User: The target is prephenate dehydrogenase from Gammaproteobacteria: MSENLINQRIEDALKAIVPFALQADEILEGLSQENKAKFKAIFPEDSLFKASGNRFLPYMEEIDIDFKALPEPQDPAYETLLTSLVKKMEAVQLILQAFHQLRDYDDEEENPNRPLNS

The starting binder is an antibody Fv: VH: QVQLQQSGPRLVRPSQTLSLTCAISGDSISSRDARWSWIRQSPSRGLEWLGRTWRYSSWSNDYAVSVKSRITVNPDTSRNQFTLQLNSVTPEDTALYYCARKEIDPTSPGLYFDYWGQGTLVTVSS VL: QSALTQPASVSGSPGQSITISCTGTSSDILLILIVSWYQQHPDKAPKVLLYEVSKRPSGVSSRFSGSKSGNTASLTISGLQAEDQADYHCSSYAGVTQWVFGGGTKLTVL

Structure prediction before any mutation:
């Protein structure tokens, strides 16, 4: 019962994060060389993740792997592994937030009349 | 309201280049929030995404692996349109060709094609 | 060869509910979380019904609903009507710059 509810909450959170992570990676693929350096700085050089780089997808794949590898709730390692997974999800959300803030500033400079959504 | 209007020849001989145009009204081809794609449909392969053109800070193209060696998708900013060129066509390129838009919005990433052209049936035959 | 597998056809009677499946060829949940569904009537372009598994764009009837279970996304059409007879396609994002479609499902309303 509680494992099913926890798994549902994790899936719901991933459903909310993944579309924005993929959108961000599309934009990162289209950046000029000058803008690539600016956006690269939002990705941590030292992090909870084994993945590293300048794209969201590898971090999302690591989260998916960790989620699928969660042991049964009675396992002594369950709480530690669940906590690590949740911290990784929170870390990606913070990186996405930084990405959107940087995108909003960049978009304002190129199209000042376009309304901001956040 | 966004509208996509397709034009181009419906019959192409094998080994020639298939060329189609998609004219955009109600949006700008240079919008950072849009991706401009060509998609085709045949009985044997169903719907098949071919490629796109788009601009964020610079113009970019992405092509499906299956056609990457033969395809070019070009924007024409002065006419607010984009083109498909598919080289060295064979009868297997006979299909109904669509242009389509994907909108990207910070509040809703919109990972779907929201506006489609009317479709152009292109027959590759001698 | 598509990364997304759909049944070739389904059928139902008016007033019934039917479900069309879209199954990923890997256990990559990221592929299934962003599935969209399109309805296509004969001689018409596809029209989006659902995106991000279960979200409906403005103007799409609530008779169309979506869900997922494991590596399968599902489109459910409730209160089946004659005009629902069409082809249905699922689609997903197969990487940053690649899109895939399922093979399509022909729905026949008997």

How does it sit on the target?

Reply: The structures and binding outcomes here are all computed, and none has been measured. HC and LC mark the binder's heavy and light chains, each numbered sequentially.

The Fv lies across a mostly helical surface. Target Glu26 forms salt bridges with HC Arg35, Arg52 and Lys102, and a hydrogen bond with LC Tyr93. HC Trp54 and Tyr56 cover the stretch from target Glu26 to Leu31, while CDR-H3 rests around target Pro19 and Gln23. CDR-L1 lays hydrophobic side chains against target Leu14, Val18, Leu22 and Met60.

User: Does a variant with HC L111N and LC W99A bind more or less avidly than the start?

Reply: Far less avidly, by prediction. HC Leu111 in CDR-H3 sits against target Pro19 and Leu22, and LC Trp99 in CDR-L3 grazes target Glu26. With both replaced, no reliable binding pose emerges. Losing hydrophobic bulk is a plausible cause, but neither mutation can be singled out.

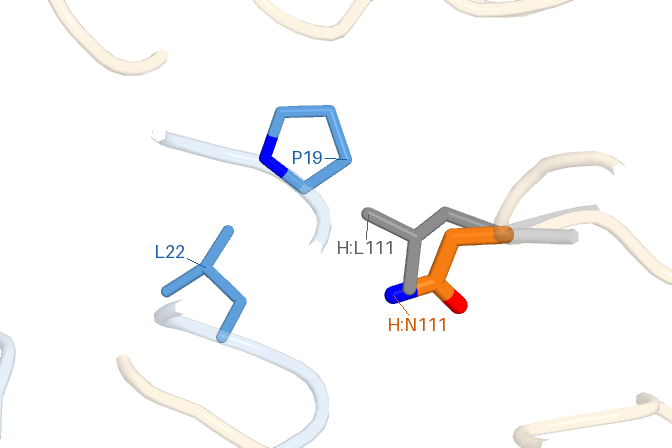
HC L111N is overlaid on the earlier pose near target Pro19 and Leu22, with the old side chain gray, the new one orange and target residues blue. Here and below, any dashes link polar atoms that lie close in one sampled model; the text goes by what most predictions agree on, which may be fewer bonds.

User: Is HC P109V predicted to give the better binder?

Reply: No, it is predicted worse. In CDR-H3, valine meets the same target residues as proline: Pro19, Phe20 and Gln23. HC Tyr56 even gains a hydrogen bond to target Arg103, so the contacts don't explain the decline. Proline's rigid ring may help shape the loop.

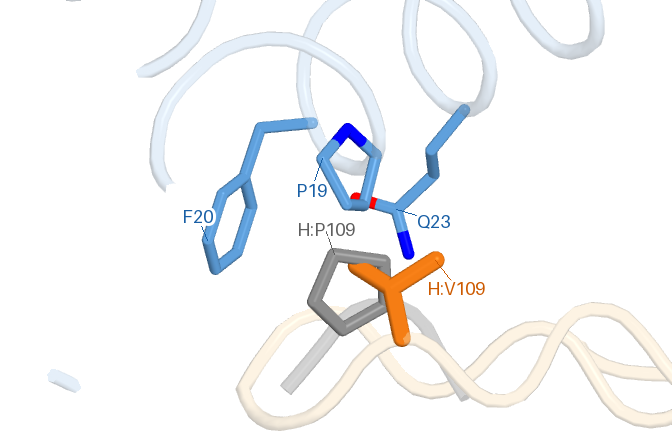
HC P109V is shown with target Pro19, Phe20 and Gln23.

User: How does HC S108E rate: better, worse or equivalent?

Reply: Equivalent, as modelled. This CDR-H3 serine has no lasting contact with the target, and glutamate only brushes target Phe20. HC Arg32 adds some packing against target Asp107, with no evident benefit. The starting design remains the current lead.

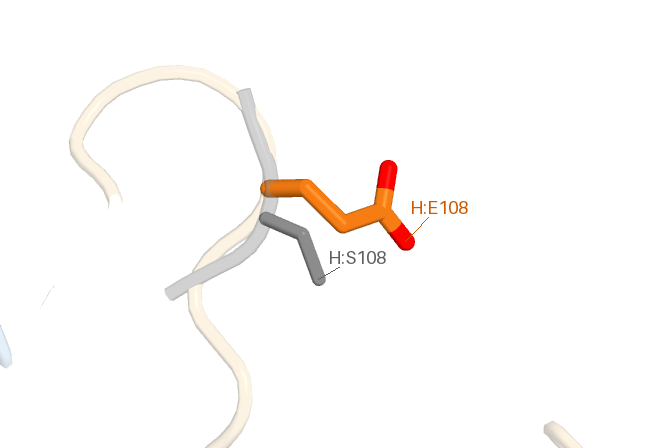
HC S108E is shown with no target residue near enough to draw.

User: What would you anticipate from HC Y56S with HC S108Y?

Reply: Essentially no change in predicted binding. HC Tyr56 in CDR-H2 leans on target Ile27 and Leu31, whereas serine hydrogen-bonds to the backbone of target Gly30, which may offset the lost packing. At HC 108, tyrosine finds no more of a partner than serine does. Neither mutation is kept.

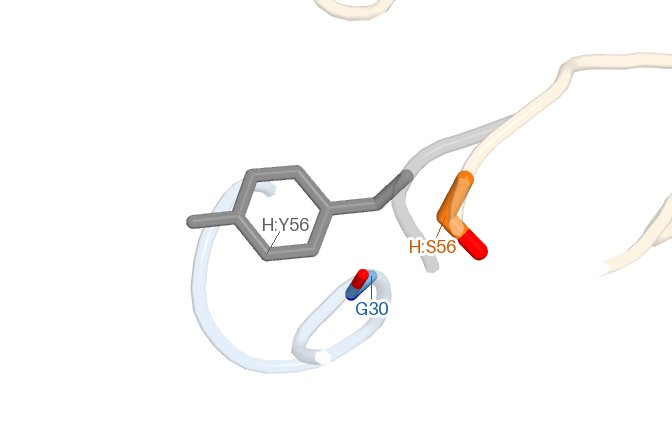
HC Y56S appears beside target Gly30, with the old binder overlaid on the new pose.

User: Suppose HC P106L and LC Y93R go in. Is that an upgrade?

Reply: No, it is a large predicted downgrade. HC Pro106 in CDR-H3 only skims target Phe20, Gln23 and Arg103, while LC Tyr93 in CDR-L3 lies against target Leu22 and Glu26, hydrogen-bonding to the latter. The variant cannot be placed with confidence. Leucine may reshape its loop, or arginine may crowd the positive charges already around Glu26, but this step cannot separate the two.

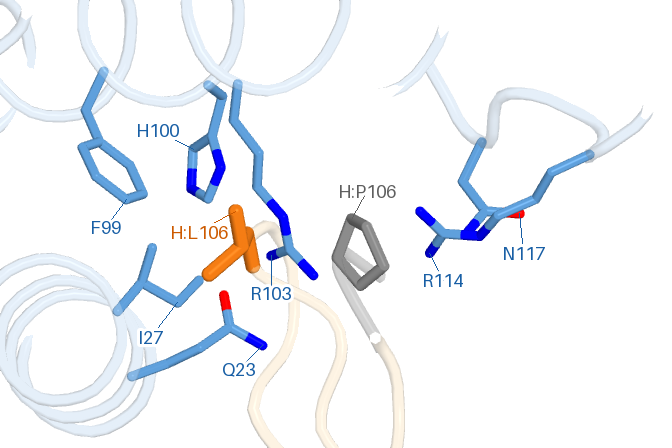
HC P106L is overlaid on the earlier pose amid target residues including Gln23, Arg103 and Asn117.

User: Do HC W54Y and HC Y56R strengthen the binder's hold?

Reply: No, computed binding stays roughly where it is, and the pair is dropped. In CDR-H2, HC Trp54 spans target Glu26, Ile27, Glu29 and Gly30, while the smaller tyrosine rests on Gly30 and hydrogen-bonds to its backbone. HC Arg56 trades the packing on target Ile27 and Leu31 for a salt bridge with target Asp107, but approaches the like charge of target Arg103. Some CDR-L1 contacts also shift, and the gains and losses seem to cancel.

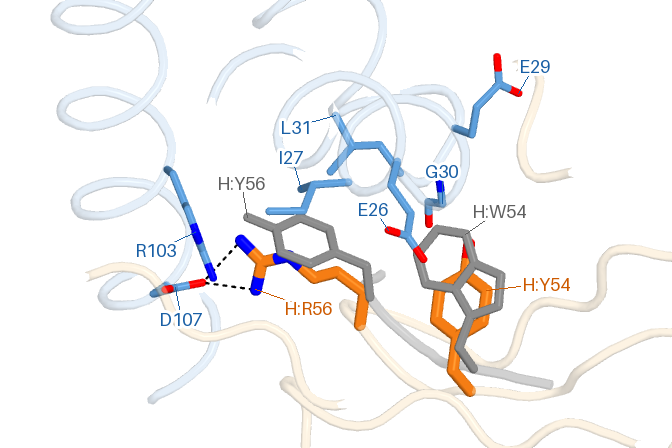
HC W54Y and Y56R are shown with target residues including Ile27, Gly30, Arg103 and Asp107.

User: With HC Y56R alone, is binding more or less avid than the current lead's?

Reply: Far less avid, according to the prediction. The ring that covers target Ile27 and Leu31 is gone, and no dependable pose remains. Since the previous step differs only by HC W54Y, tyrosine at 54 appears to make the arginine tolerable, perhaps by giving it room to reach target Asp107.

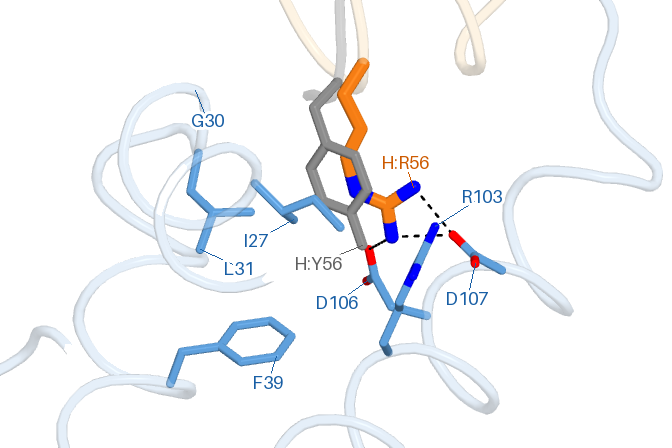
HC Y56R is shown among target residues including Ile27, Leu31, Arg103 and Asp107.

User: Is HC Y56R with HC P109V predicted to be the better binder?

Reply: No, it is predicted far worse. This replaces both the tyrosine on target Ile27 and Leu31 and the proline on target Pro19, Phe20 and Gln23, leaving the binder's placement uncertain. Each mutation is unfavorable alone, and there is no sign that they compensate for each other.

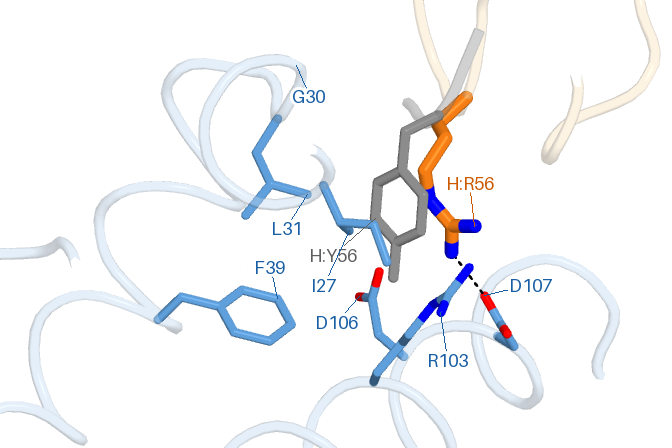
HC Y56R, from the pair with HC P109V, appears near target Ile27, Leu31, Phe39 and Arg103.

User: Evaluate HC K102R: better binder, worse binder or equivalent?

Reply: A better binder by prediction, and it becomes the current lead. Lysine and arginine at this CDR-H3 position both form a salt bridge with target Glu26. Arginine's longer reach and flat guanidinium group may meet the carboxylate with better geometry. The gain comes even though HC Leu111 loses touch with target Leu22.

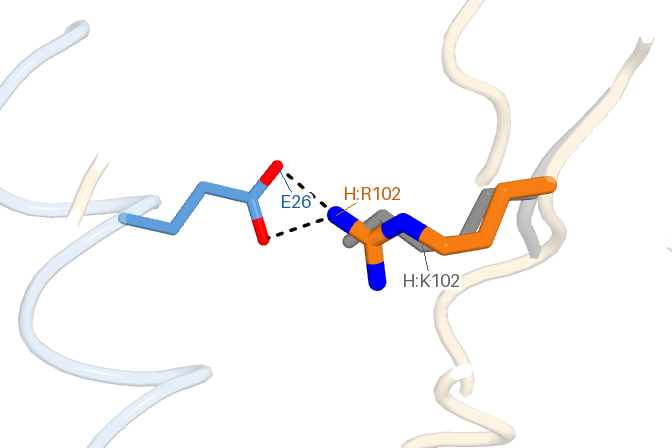
HC K102R is shown with target Glu26.

User: What would you expect from adding HC Y56R and HC L111N to that lead?

Reply: A steep decline in modelled binding. In the current lead, HC Tyr56 covers target Ile27 and Leu31, and HC Leu111 covers target Pro19. With polar side chains at both nonpolar patches, no convincing pose is found. Y56R is damaging alone in the starting design, so the share due to L111N is unclear.

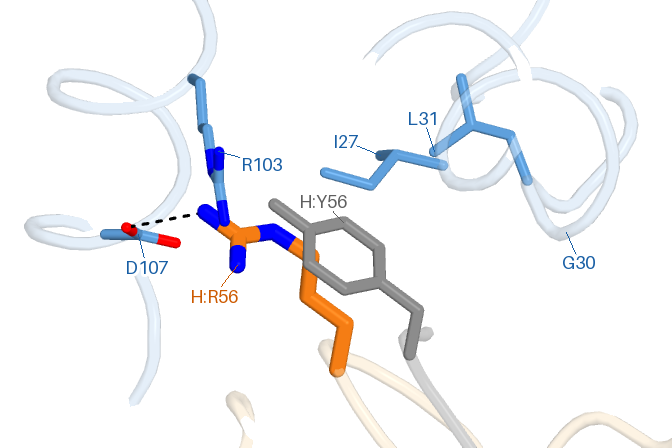
HC Y56R is shown with target Ile27, Gly30, Leu31, Arg103 and Asp107.

User: Would swapping in HC R102H be an upgrade?

Reply: No, the prediction is a severe downgrade, so arginine stays. HC Arg102 pairs with target Glu26, whereas the histidine variant has no trustworthy pose. Histidine is shorter than lysine or arginine and mostly uncharged at neutral pH, so it probably cannot sustain that salt bridge.

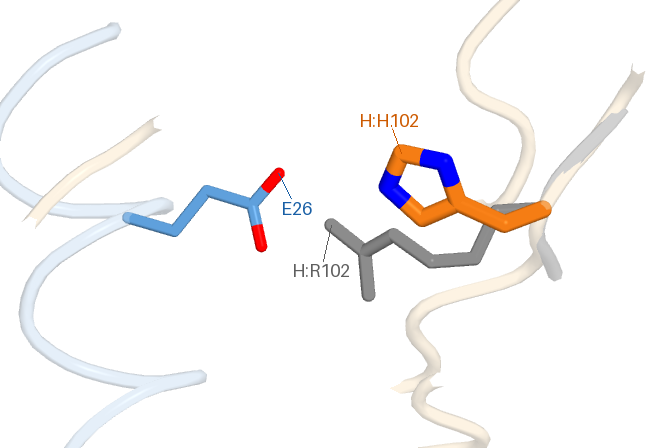
HC R102H is overlaid on the earlier pose beside target Glu26.

User: Do LC L31Y and LC L33Y tighten the grip on the target?

Reply: Yes, they strengthen predicted binding, and both join the current lead. In CDR-L1, LC Leu31 has no consistent contact, but tyrosine reaches target Leu22. LC Tyr33 keeps leucine's contacts with target Leu14 and Lys15 and adds Val18. The larger rings plausibly cover this hydrophobic helix face more fully, though neither can be credited alone.

Elsewhere, LC Leu30 picks up target Leu57 and Asp64, and HC Tyr56 hydrogen-bonds to target Asp106. HC Asp33 loses a salt bridge with target Arg103, and HC Trp54 comes away from target Glu26.

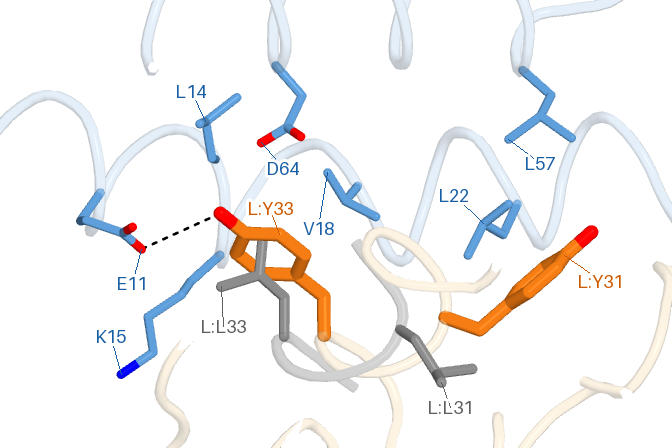
LC L31Y and L33Y are shown with target residues including Leu14, Lys15, Val18 and Leu22.

User: Does HC Y56L with LC Y93A bind more or less avidly than the current lead?

Reply: About equally avidly, as computed, so the lead is unchanged. HC Tyr56 now touches target Leu31 and Asp106. Leucine gives up the Asp106 hydrogen bond and settles against target Ile27, Gly30 and Leu31. LC Ala93 loses tyrosine's packing and hydrogen bond with target Glu26 and scarcely reaches target Leu22. New contacts, including a salt bridge from HC Arg32 to target Glu110, may compensate. Neither tyrosine appears essential in this combination.

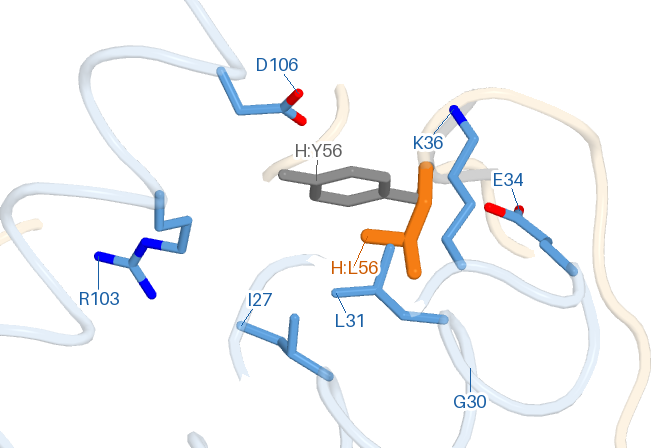
HC Y56L is shown with target residues including Ile27, Gly30, Leu31 and Asp106.

User: What outcome would you anticipate from LC I29Q and LC V96I?

Reply: An improvement in predicted binding, and both are carried forward. At LC 29 in CDR-L1, glutamine just grazes target Asp64 and Lys68, as isoleucine does. At LC 96 in CDR-L3, isoleucine keeps valine's contacts with target Asp25 and Glu26 but loses Glu29. These contacts don't account for the gain. Polar glutamine may suit its charged surroundings better, but its effect is not isolated.

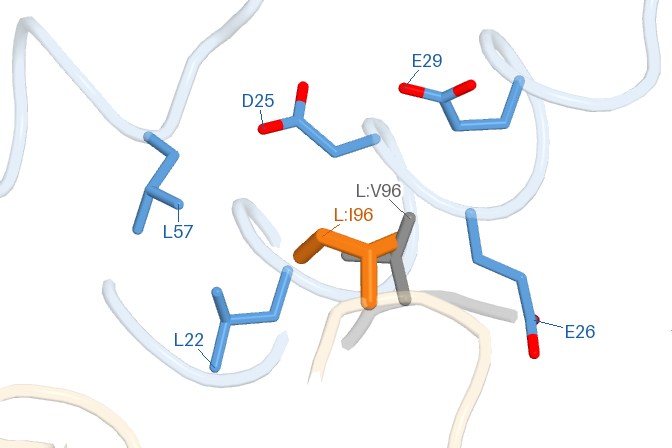
LC V96I is shown with target Leu22, Asp25, Glu26, Glu29 and Leu57.

User: Which design comes out best overall?

Reply: The one carrying HC K102R with LC I29Q, L31Y, L33Y and V96I. It is predicted to bind far better than the start, and its interface is modelled with confidence.

Its sequence is: VH: QVQLQQSGPRLVRPSQTLSLTCAISGDSISSRDARWSWIRQSPSRGLEWLGRTWRYSSWSNDYAVSVKSRITVNPDTSRNQFTLQLNSVTPEDTALYYCARREIDPTSPGLYFDYWGQGTLVTVSS VL: QSALTQPASVSGSPGQSITISCTGTSSDQLYIYIVSWYQQHPDKAPKVLLYEVSKRPSGVSSRFSGSKSGNTASLTISGLQAEDQADYHCSSYAGITQWVFGGGTKLTVL

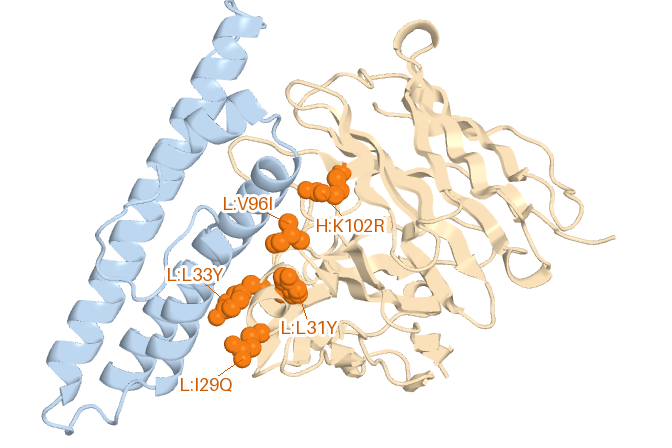
The whole final complex shows the target in pale blue and the binder in pale orange, with side chains that differ from the start as orange spheres.

User: What does this target want from a binder?

Reply: The predictions favor long, positively charged side chains around target Glu26, supplied by HC Arg35, Arg52 and Arg102. Only position 102 is varied, and there arginine beats lysine. They also favor broad hydrophobic cover from target Leu14 to Leu22, with LC Tyr31 and Tyr33 as a pair alongside LC Leu30, LC Ile34, HC Pro109 and HC Leu111. LC Gln29 and Ile96 help together, for unclear reasons.

Near target Ile27 and Leu31, HC Trp54 and Tyr56 provide aromatic packing, although serine or leucine at 56 is tolerated in combination with other mutations. HC 108 seems to matter little.

The predictions disfavor histidine at HC 102, valine at HC 109, and arginine at HC 56 while Trp54 remains. They also count against HC L111N with LC W99A, and HC P106L with LC Y93R, without showing which member of each pair is responsible.